# Mutations in a minibinder designed against a TNase-like domain-containing protein

The target was a TNase-like domain-containing protein from Hyphomicrobiales.

Target sequence: MKSVLRIAFAFLLVAPQAGAATYEAVDGNRIIVLDGDTVALPCKKPGRGCAERVRLRDIDAPEVFHPDCAEGLQQGLKAKERLAQLIRGKVVYVERDGHKDIYGRTLGALRIGSSSGVNAGMQLVREDLARPWKAGAAAREERRLWWCGSVQ

Starting binder sequence: EEEESEEDEEEILLLIFLYILELYDEYGEYFDDFEDFLEFLEENSDDNPIFAQALEAFKEFIGQ

The two are predicted to dock like this:
Amino acid sequence: MKSVLRIAFAFLLVAPQAGAATYEAVDGNRIIVLDGDTVALPCKKPGRGCAERVRLRDIDAPEVFHPDCAEGLQQGLKAKERLAQLIRGKVVYVERDGHKDIYGRTLGALRIGSSSGVNAGMQLVREDLARPWKAGAAAREERRLWWCGSVQ
Amino acid sequence: EEEESEEDEEEILLLIFLYILELYDEYGEYFDDFEDFLEFLEENSDDNPIFAQALEAFKEFIGQ
């Protein structure tokens, strides 16, 4: 009876552990800012396929690669420039949560100065240069209307 | 409406062209050559036709 109990306890001790977020310190001047919610991390050598794309989790900036309107594109370029300003001259802690989106981009965040520093993406939301991301066609349409101002 | 949409597309084309120029000026040195930069942009554009037009115009502008 005691041996069976020890075996059961040992199984509980081997329970799988959930992955934790990881952090990598990167020179912010070397991060390629593509738009307000997507960056490419520097490569050891430049060229095709070497750069890791990081999608800033939980935010949505106006599109630069797939703009719906000129006003939205202008807002997207403002968000891009602001993100570049936030990280310029800083040590940036790239936070990875261990997942990729359906496009192969790493889901993560950019933390300024330390692994607990200001979340650059959330700073864009505070400045109204990005919106909180929500799934679904209705949420996507709401963000489109916000950027393109069709009813405002 | 259609005229406004066409004007928006022309402005979008110009803005994307200027964006590509700025991106090349800022980050061009991170690529082995010009073709690698263009492939990077193509991979990140997700087959956007207006972006593709701007990229073609950029290629012509640089390739003079």
């Amino acid at each position: 009876m005691k041996s069976v109990l020890r075996i059961a306890f040992a199984f509980l001790l081997v329970a799988p552990q959930a992955g934790a977020a990881t952090y990598e310190a990167v020179d912010g001047n070397r991060i390629i800012v593509l738009d307000g919610d997507t960056v490419a991390l520097p490569c050891k050598k430049p060229g095709r396929g070497c750069a890791e794309r990081v999608r800033l989790r939980d935010i949505d900036a106006p599109e630069v690669f797939h703009p719906d309107c000129a006003e939205g594109l202008q807002q997207g370029l403002k968000a891009k420039e602001r993100l570049a300003q936030l990280i310029r001259g800083k040590v940036v802690y790239v936070e990875r949560d261990g997942h990729k989106d359906i496009y192969g981009r790493t889901l993560g965040a950019l933390r300024i100065g330390s692994s607990s520093g200001v979340n650059a993406g959330m700073q864009l939301v505070r400045e109204d240069l990005a919106r909180p991301w929500k799934a679904g066609a209705a949420a996507r349409e709401e963000r489109r209307l916000w950027w393109c101002g069709s009813v405002q | 409406e259609e005229e406004e949409s066409e004007e928006d597309e022309e402005e979008i084309l110009l803005l994307i062209f200027l964006y590509i120029l700025e991106l090349y000026d800022e980050y061009g040195e991170y690529f082995d050559d010009f073709e690698d930069f263009l492939e990077f942009l193509e991979e990140n554009s997700d087959d956007n036709p207006i972006f593709a037009q701007a990229l073609e115009a950029f290629k012509e502008f640089i390739g003079q």

All structures and effects described here are model predictions, and none has been checked by experiment.

(1) I12V+D46G shortened a hydrophobic side chain in the binder's first helix and removed a loop carboxylate. Neither old residue had assignable contacts, because the starting design, the first reference, had no reliable placement on the target. The predicted effect was negative, and the mutations were dropped. The variant also lacked a reliable placement, so contacts offered no explanation.

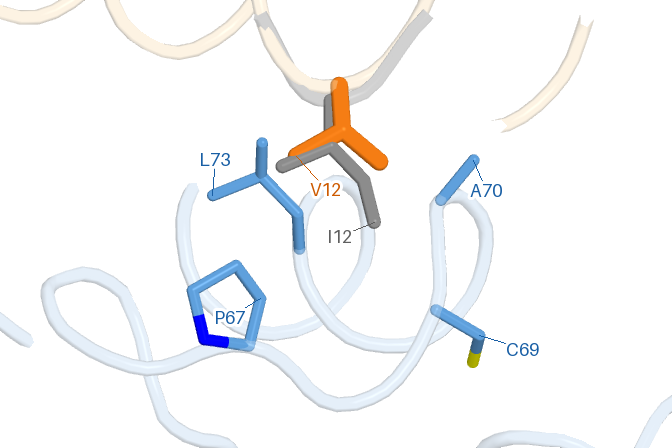
I12V near target Pro67, Ala70 and Leu73, with the old side chain gray, the new one orange and target residues blue. These views use one predicted model apiece and draw its polar contacts as dashes; some don't hold up in repeat predictions, and the text doesn't count them.

(2) I16D+E26Q put a charge in place of hydrophobic Ile16 and neutralized Glu26, both in helix 1 and without known partners. The pair was predicted to weaken binding and was discarded. No defined interface emerged.

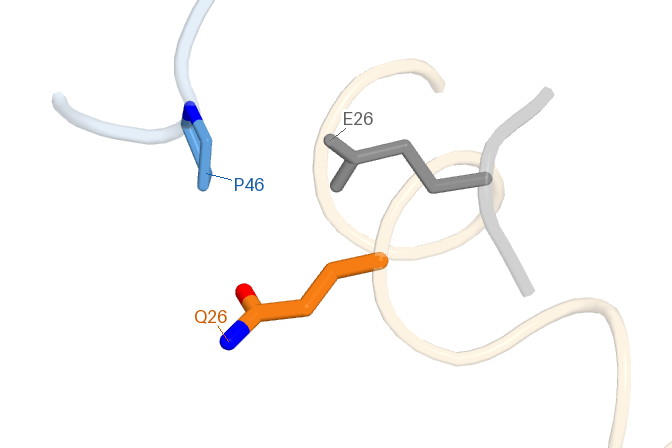
E26Q near target Pro46, with the old binder superimposed on the new pose.

(3) E11R+L15Q reversed one charge in helix 1 and made a leucine a turn away polar; neither residue had established contacts. This was a poorer predicted binder, and the reference stood. Its position on the target remained uncertain, as did each mutation's contribution.

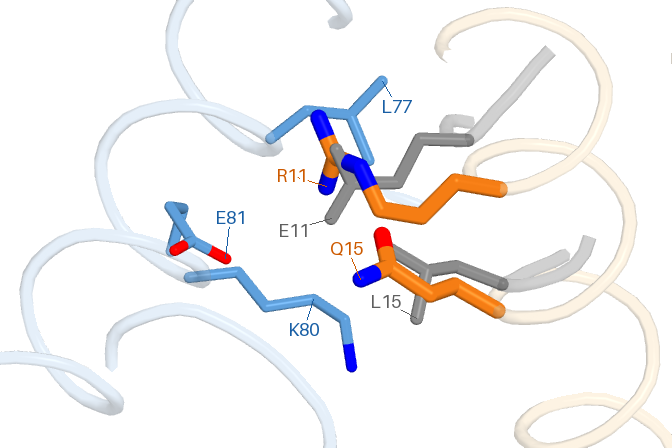
L15Q and E11R with target Leu77, Lys80 and Glu81, the old binder overlaid on the new pose.

(4) E26D+Y27S shortened an acid and removed an aromatic ring at adjacent helix 1 positions, again with no known contacts. The mutations were predicted to diminish binding and were not kept. Losing the ring reduced the surface available for packing, but no dependable pose linked that to the result.

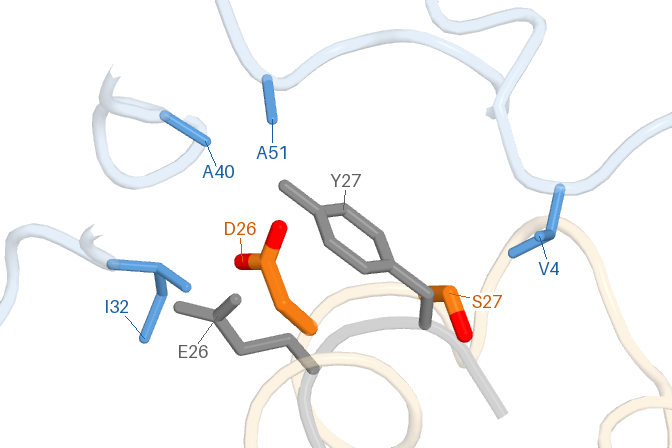
E26D and Y27S with target Ile32, Ala40 and Ala51, the old binder superimposed on the new pose.

(5) I16V+E39K trimmed Ile16 in helix 1 and reversed the charge of Glu39 in helix 2, neither with an identified partner. The predicted effect was negative, so the reference was retained. The binding mode stayed unresolved.

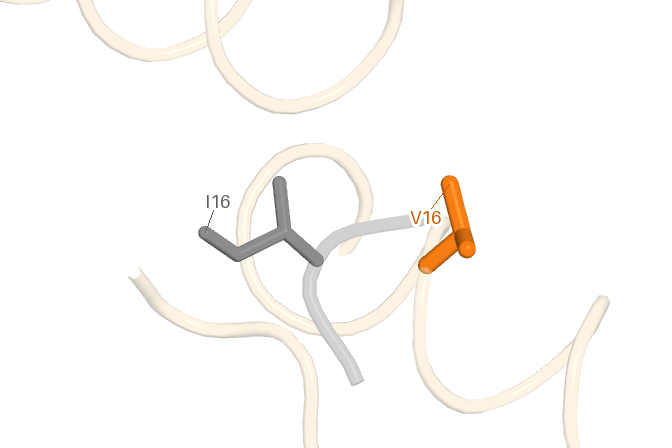
I16V, with the old binder overlaid on the new pose and no target residue near enough to draw.

(6) Y19I+E43D exchanged a helix 1 aromatic for a branched aliphatic residue and shortened a helix 2 acid. The old contacts were unknown. The variant was predicted to bind more weakly and was set aside. Both new residues favor helices less than many others do, but the uncertain complex could not establish a cause.

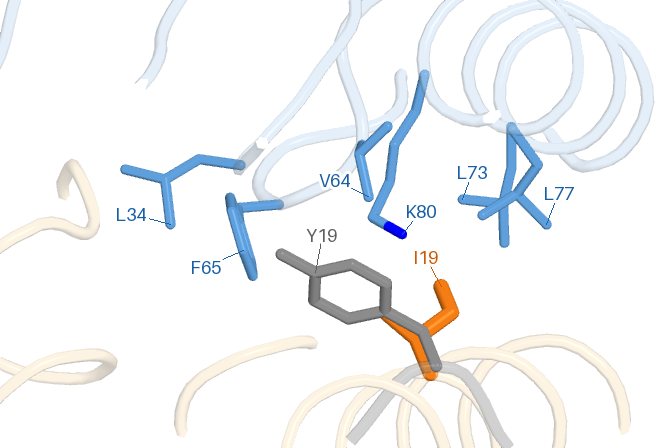
Y19I among target Leu34, Val64, Phe65, Leu77 and Lys80.

(7) F40Y+S45E added a hydroxyl and a negative charge to helix 2, at positions with no assigned contacts. This more polar helix was predicted to diminish binding and was not carried forward. No trustworthy interface was available to explain why.

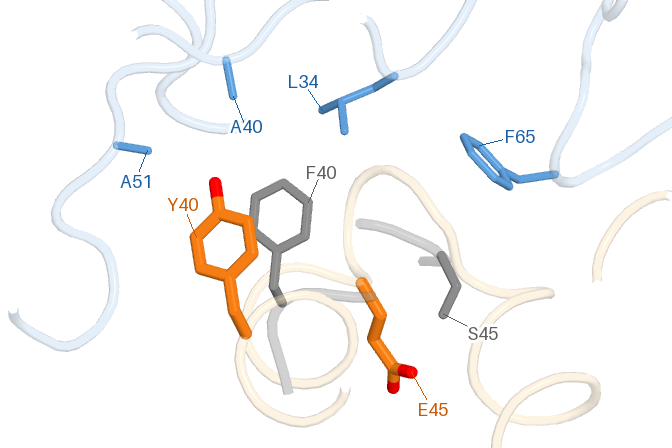
F40Y and S45E with target Leu34, Ala40, Ala51 and Phe65.

(8) Y19K+N48H replaced the helix 1 tyrosine with a flexible cation and a loop amide with an imidazole. Neither original residue had a defined partner. The result was a poorer predicted binder, which was dropped. Both substitutions of Tyr19 had now accompanied a loss, although always with a second mutation and without a reliable pose.

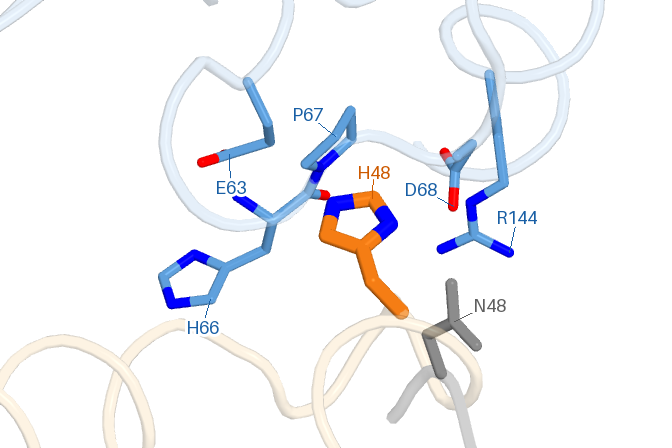
N48H near target Glu63, His66, Pro67 and Asp68, with the old binder superimposed on the new pose.

(9) L15M+F40D made a helix 1 hydrophobe more flexible and turned a helix 2 aromatic into an acid, both without established contacts. Binding was predicted to weaken, and the starting design remained the reference. Aspartate may have disturbed the binder's hydrophobic packing, but no firm placement supported a specific explanation.

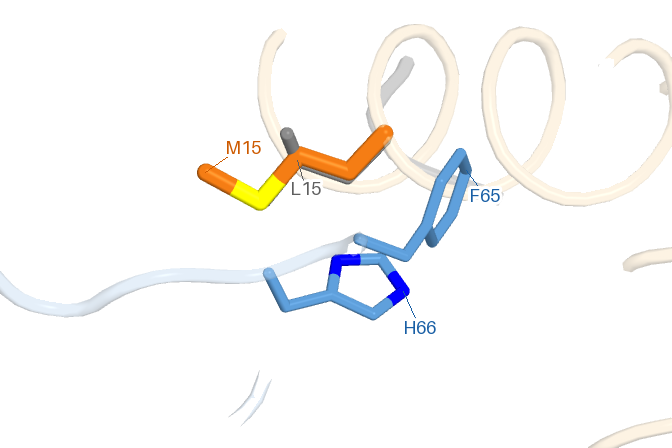
L15M near target Phe65 and His66, with the old binder overlaid on the new pose.

(10) E11R+D47G reversed the charge of Glu11 in helix 1 and removed the side chain of loop residue Asp47, neither of which had known contacts. The pair was predicted to boost binding greatly and became the reference. The binder now had a well-defined pose, in which Arg11 packed against target Ala70 and formed a salt bridge with target Glu71. Binder Gly47 made no persistent target contact.

Arginine plausibly suited a spot where glutamate would have faced another acid, while glycine may have relaxed the loop. Neither mutation was isolated, and E11R had not sufficed alongside L15Q in variant 3.

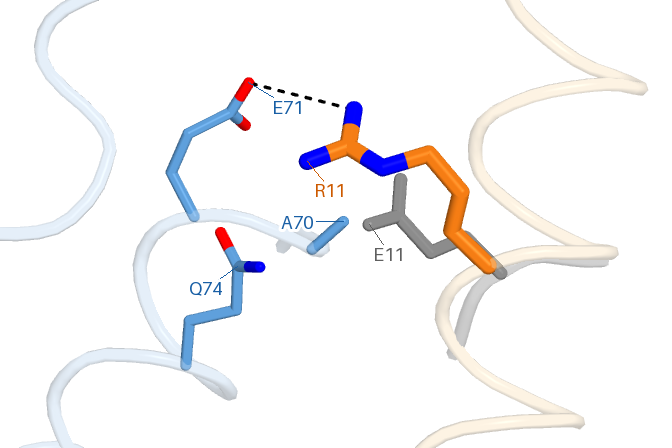
E11R beside target Ala70, Glu71 and Gln74.

(11) L23K+D32W changed Leu23 in helix 1, which grazed target Val33 and Lys80, and loop residue Asp32. The aspartate lay against target Pro46 and Gly47 and hydrogen-bonded to the backbone of target Gly47 and Arg48. The predicted effect was strongly negative, and both mutations were rejected. The defined pose disappeared. Lys23 may have been repelled by target Lys80, and a bulky tryptophan probably could not reproduce the aspartate's backbone bonds.

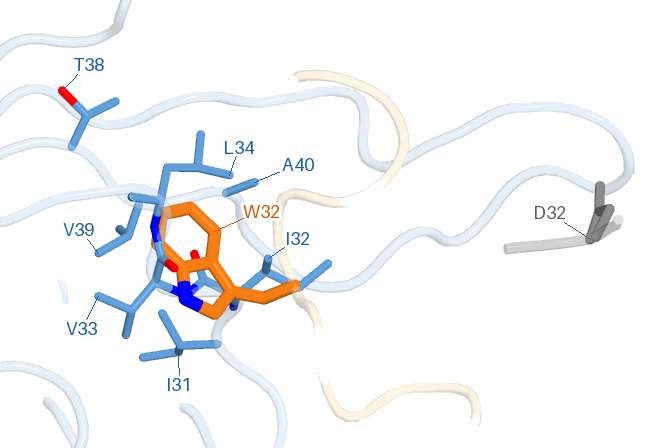
D32W with target Ile31, Ile32, Val33 and Leu34, the variant superimposed on the earlier design's pose.

(12) Y30E+F31L removed two aromatic rings where helix 1 meets the following loop. Tyr30 had packed on target Arg30 and Ile32 and hydrogen-bonded to the backbone of target Asn29; Phe31 had also rested on target Ile32. The variant was predicted to diminish binding and was not kept. Glu30 formed a salt bridge with target Arg30, but Leu31 had no lasting contact. Elsewhere, binder Asn48 traded packing on target His66 for a bond to the target Phe65 backbone. The new charge pair apparently did not compensate for uncovering the hydrophobic Ile32.

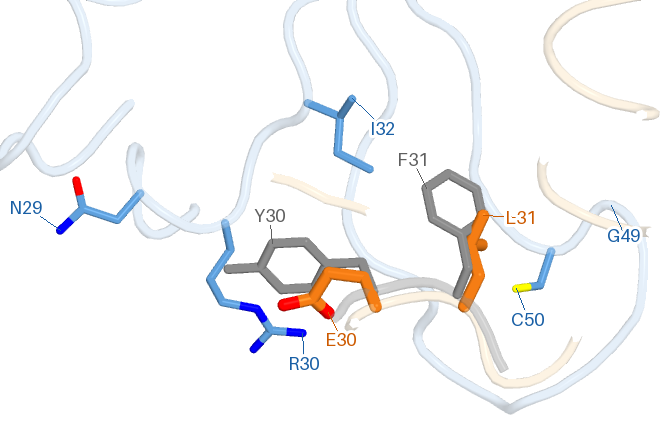
Y30E and F31L near target Asn29, Arg30 and Ile32.

(13) Y30A+N48L cut back Tyr30, with its contacts to target Asn29, Arg30 and Ile32, and made loop residue Asn48 hydrophobic where it touched target His66. This was a far poorer predicted binder, and the reference was unchanged. No reliable pose remained. Alanine could supply neither the ring's packing nor its hydrogen bond, a likely cost, although the leucine may also have contributed.

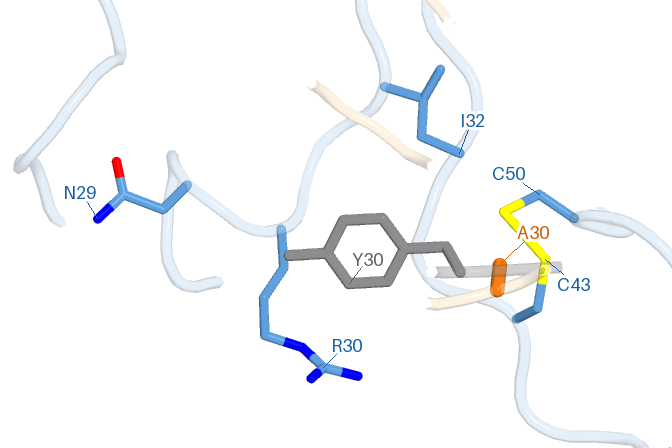
Y30A near target Asn29, Arg30 and Ile32, with the variant overlaid on the earlier design's pose.

(14) D32E+N44D lengthened Asp32, which bonded to the backbone of target Gly47 and Arg48, and charged Asn44 in helix 2. That asparagine had hydrogen-bonded to target Arg53 and packed on target Phe65. These chemically modest mutations were predicted to weaken binding sharply and were discarded. The binder again lost its defined placement. An extra methylene may have misaligned the loop's hydrogen bonds, or a charge beside Phe65 may have been costly despite the nearby arginine.

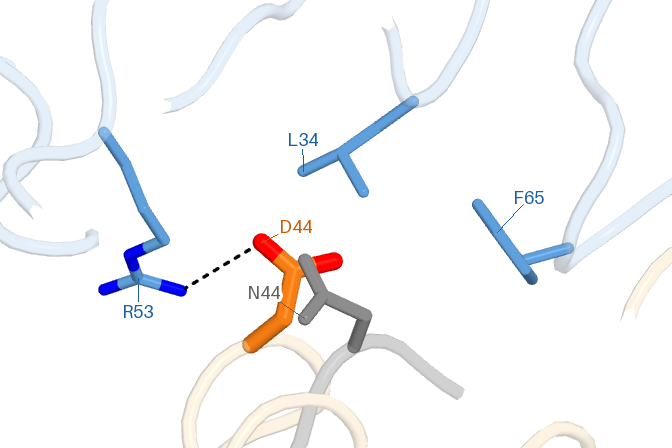
N44D with target Leu34, Arg53 and Phe65.

(15) E4Y+D8E altered Glu4, an N-terminal loop residue with no stable contact, and Asp8 in helix 1, which sat near the like-charged target Glu71. The predicted effect was strongly positive, and the variant became the reference. Tyr4 hydrogen-bonded to the backbone of target Pro67, while Glu8 packed on target Ala70 and bonded to its backbone. The close approach to Glu71 was gone, although binder Glu26 now lay near another acid, target Glu81. Together the mutations probably anchored the binder's N-terminal end, with glutamate's extra reach allowing a better position for the same charge.

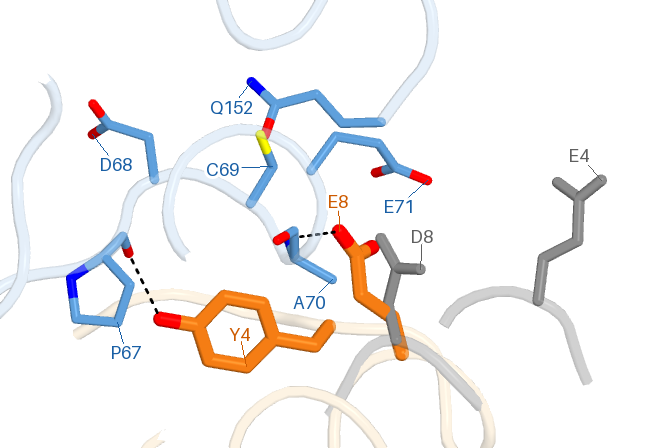
D8E and E4Y with target Pro67, Cys69, Ala70 and Glu71.

(16) R11Y+L15F placed aromatics at two helix 1 positions. Arg11 had packed on target Ala70, paired with Glu71 and hydrogen-bonded to Gln74; Leu15 had packed against target Leu73, Gln74 and Leu77. The mutations were predicted to diminish binding greatly and were dropped. Tyr11 held no consistent contact, and Phe15 kept target Leu73 and Gln74 but lost Leu77. Binder Glu2 gained packing on target Asp68, while binder Ser45 left target Phe65. The rigid rings apparently fitted this target helix less well than the cation and leucine had.

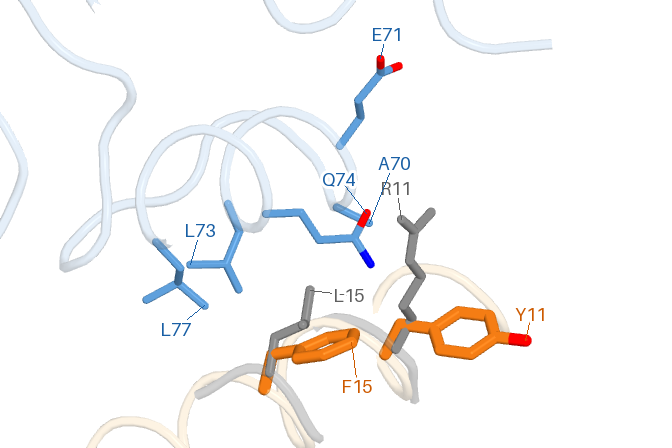
L15F and R11Y facing target Ala70, Glu71, Leu73, Gln74 and Leu77.

(17) Y27V+N48W shrank Tyr27 in helix 1, which packed on target Ile32 and bonded to the Val33 backbone, and enlarged Asn48, which touched target His66. Predicted binding was essentially unchanged, so the reference was kept. Val27 retained the packing without the hydrogen bond, and Trp48 covered both target Phe65 and His66. Binder Ile12, Phe40 and Asn44 gained packing on target Pro67, Ile32 and Arg53, respectively. However, binder Arg11 lost its salt bridge and binder Tyr30 left target Ile32. The gains and losses may have cancelled.

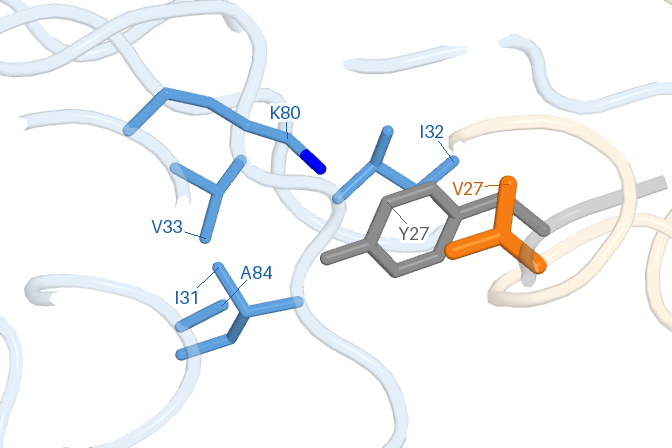
Y27V near target Ile31, Ile32, Val33 and Lys80.

(18) L15Q+Y27W changed two helix 1 residues: Leu15, seated on target Leu73, Gln74 and Leu77, and Tyr27, which engaged target Ile32 and Val33. The variant was a much poorer predicted binder and was rejected. Gln15 reached only Leu73, and Trp27 merely brushed Ile32. Binder Arg11 also lost its packing on target Ala70, and binder Tyr30 its bond to target Asn29. A polar amide probably suited the leucine-rich patch badly, consistent with variant 3, while the larger ring may have fitted poorly too.

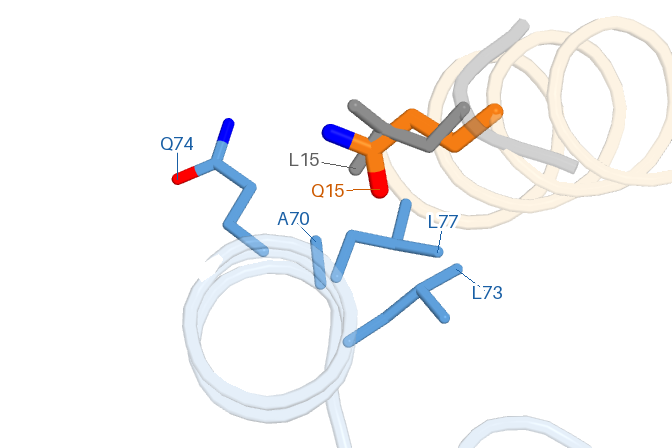
L15Q facing target Ala70, Leu73, Gln74 and Leu77.

(19) I16Q+L23Q replaced two helix 1 hydrophobes that made only marginal contact, Ile16 with target Pro67 and Leu73, and Leu23 with target Val33 and Lys80. The pair was predicted to strengthen binding and was adopted. Gln16 hydrogen-bonded to the backbone of target Val64 and Phe65 and packed on Leu73. Gln23 bonded to the target Val33 backbone and to Lys80.

Binder Ile12 and Phe40 gained packing on target Pro67 and Ile32, and binder Glu22 took over the salt bridge to target Lys80 from Glu26. Binder Asp32 lost its bond to target Gly47, and binder Asp36 its contact with target Arg48. Long, neutral amides probably satisfied polar groups that the hydrophobes could not. Aspartate or valine at position 16 and lysine at 23 lacked that combination, although they were tried with other mutations and in earlier designs.

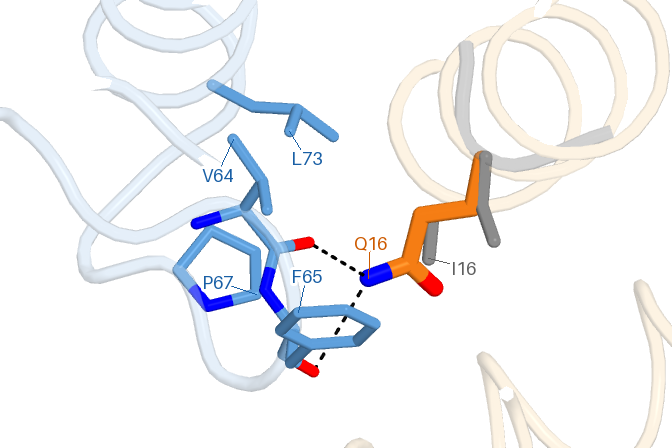
I16Q with target Val64, Phe65, Pro67 and Leu73.

Variant 19 was the best design overall and a far better predicted binder than the start. It carried E4Y+D8E+E11R+I16Q+L23Q+D47G and had a confidently modelled interface.

Final binder sequence: EEEYSEEEEERILLLQFLYILEQYDEYGEYFDDFEDFLEFLEENSDGNPIFAQALEAFKEFIGQ

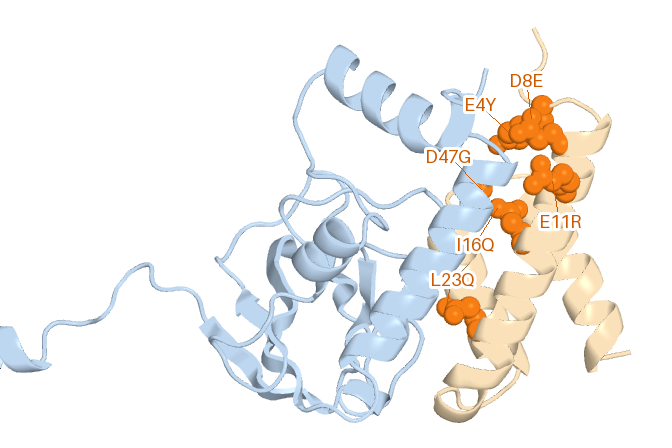
The final complex, with the target pale blue, the binder pale orange and side chains differing from the start as orange spheres.

The predictions favored a first helix that combined hydrophobic packing with well-placed polar groups. Along the target's Ala70 to Lys80 stretch, they favored a cation at binder position 11 for target Glu71 and aliphatic residues at 12 and 15 for target Leu73 and its neighbors. Tyr4, Glu8, Gln16 and Gln23 of the binder supplied hydrogen bonds to the target backbone, and binder Glu22 and Glu26 paired with target Lys80 and Arg88.

Aromatics covered the other hydrophobic surfaces in the final model. Binder Tyr27, Tyr30, Phe31 and Phe40 surrounded target Ile32, while binder Tyr19 and Phe51, together with Asn44 and Ser45, packed on target Phe65. Positions 27 and 48 tolerated valine and tryptophan when changed together.

The predictions disfavored variants that removed the rings at binder positions 30 and 31, put aromatics at 11 and 15, made 15 polar, put lysine at 23, enlarged Asp32 or charged Asn44. Because every variant carried two mutations, these preferences rest on pairs and their modelled contacts, and no single mutation's effect was established.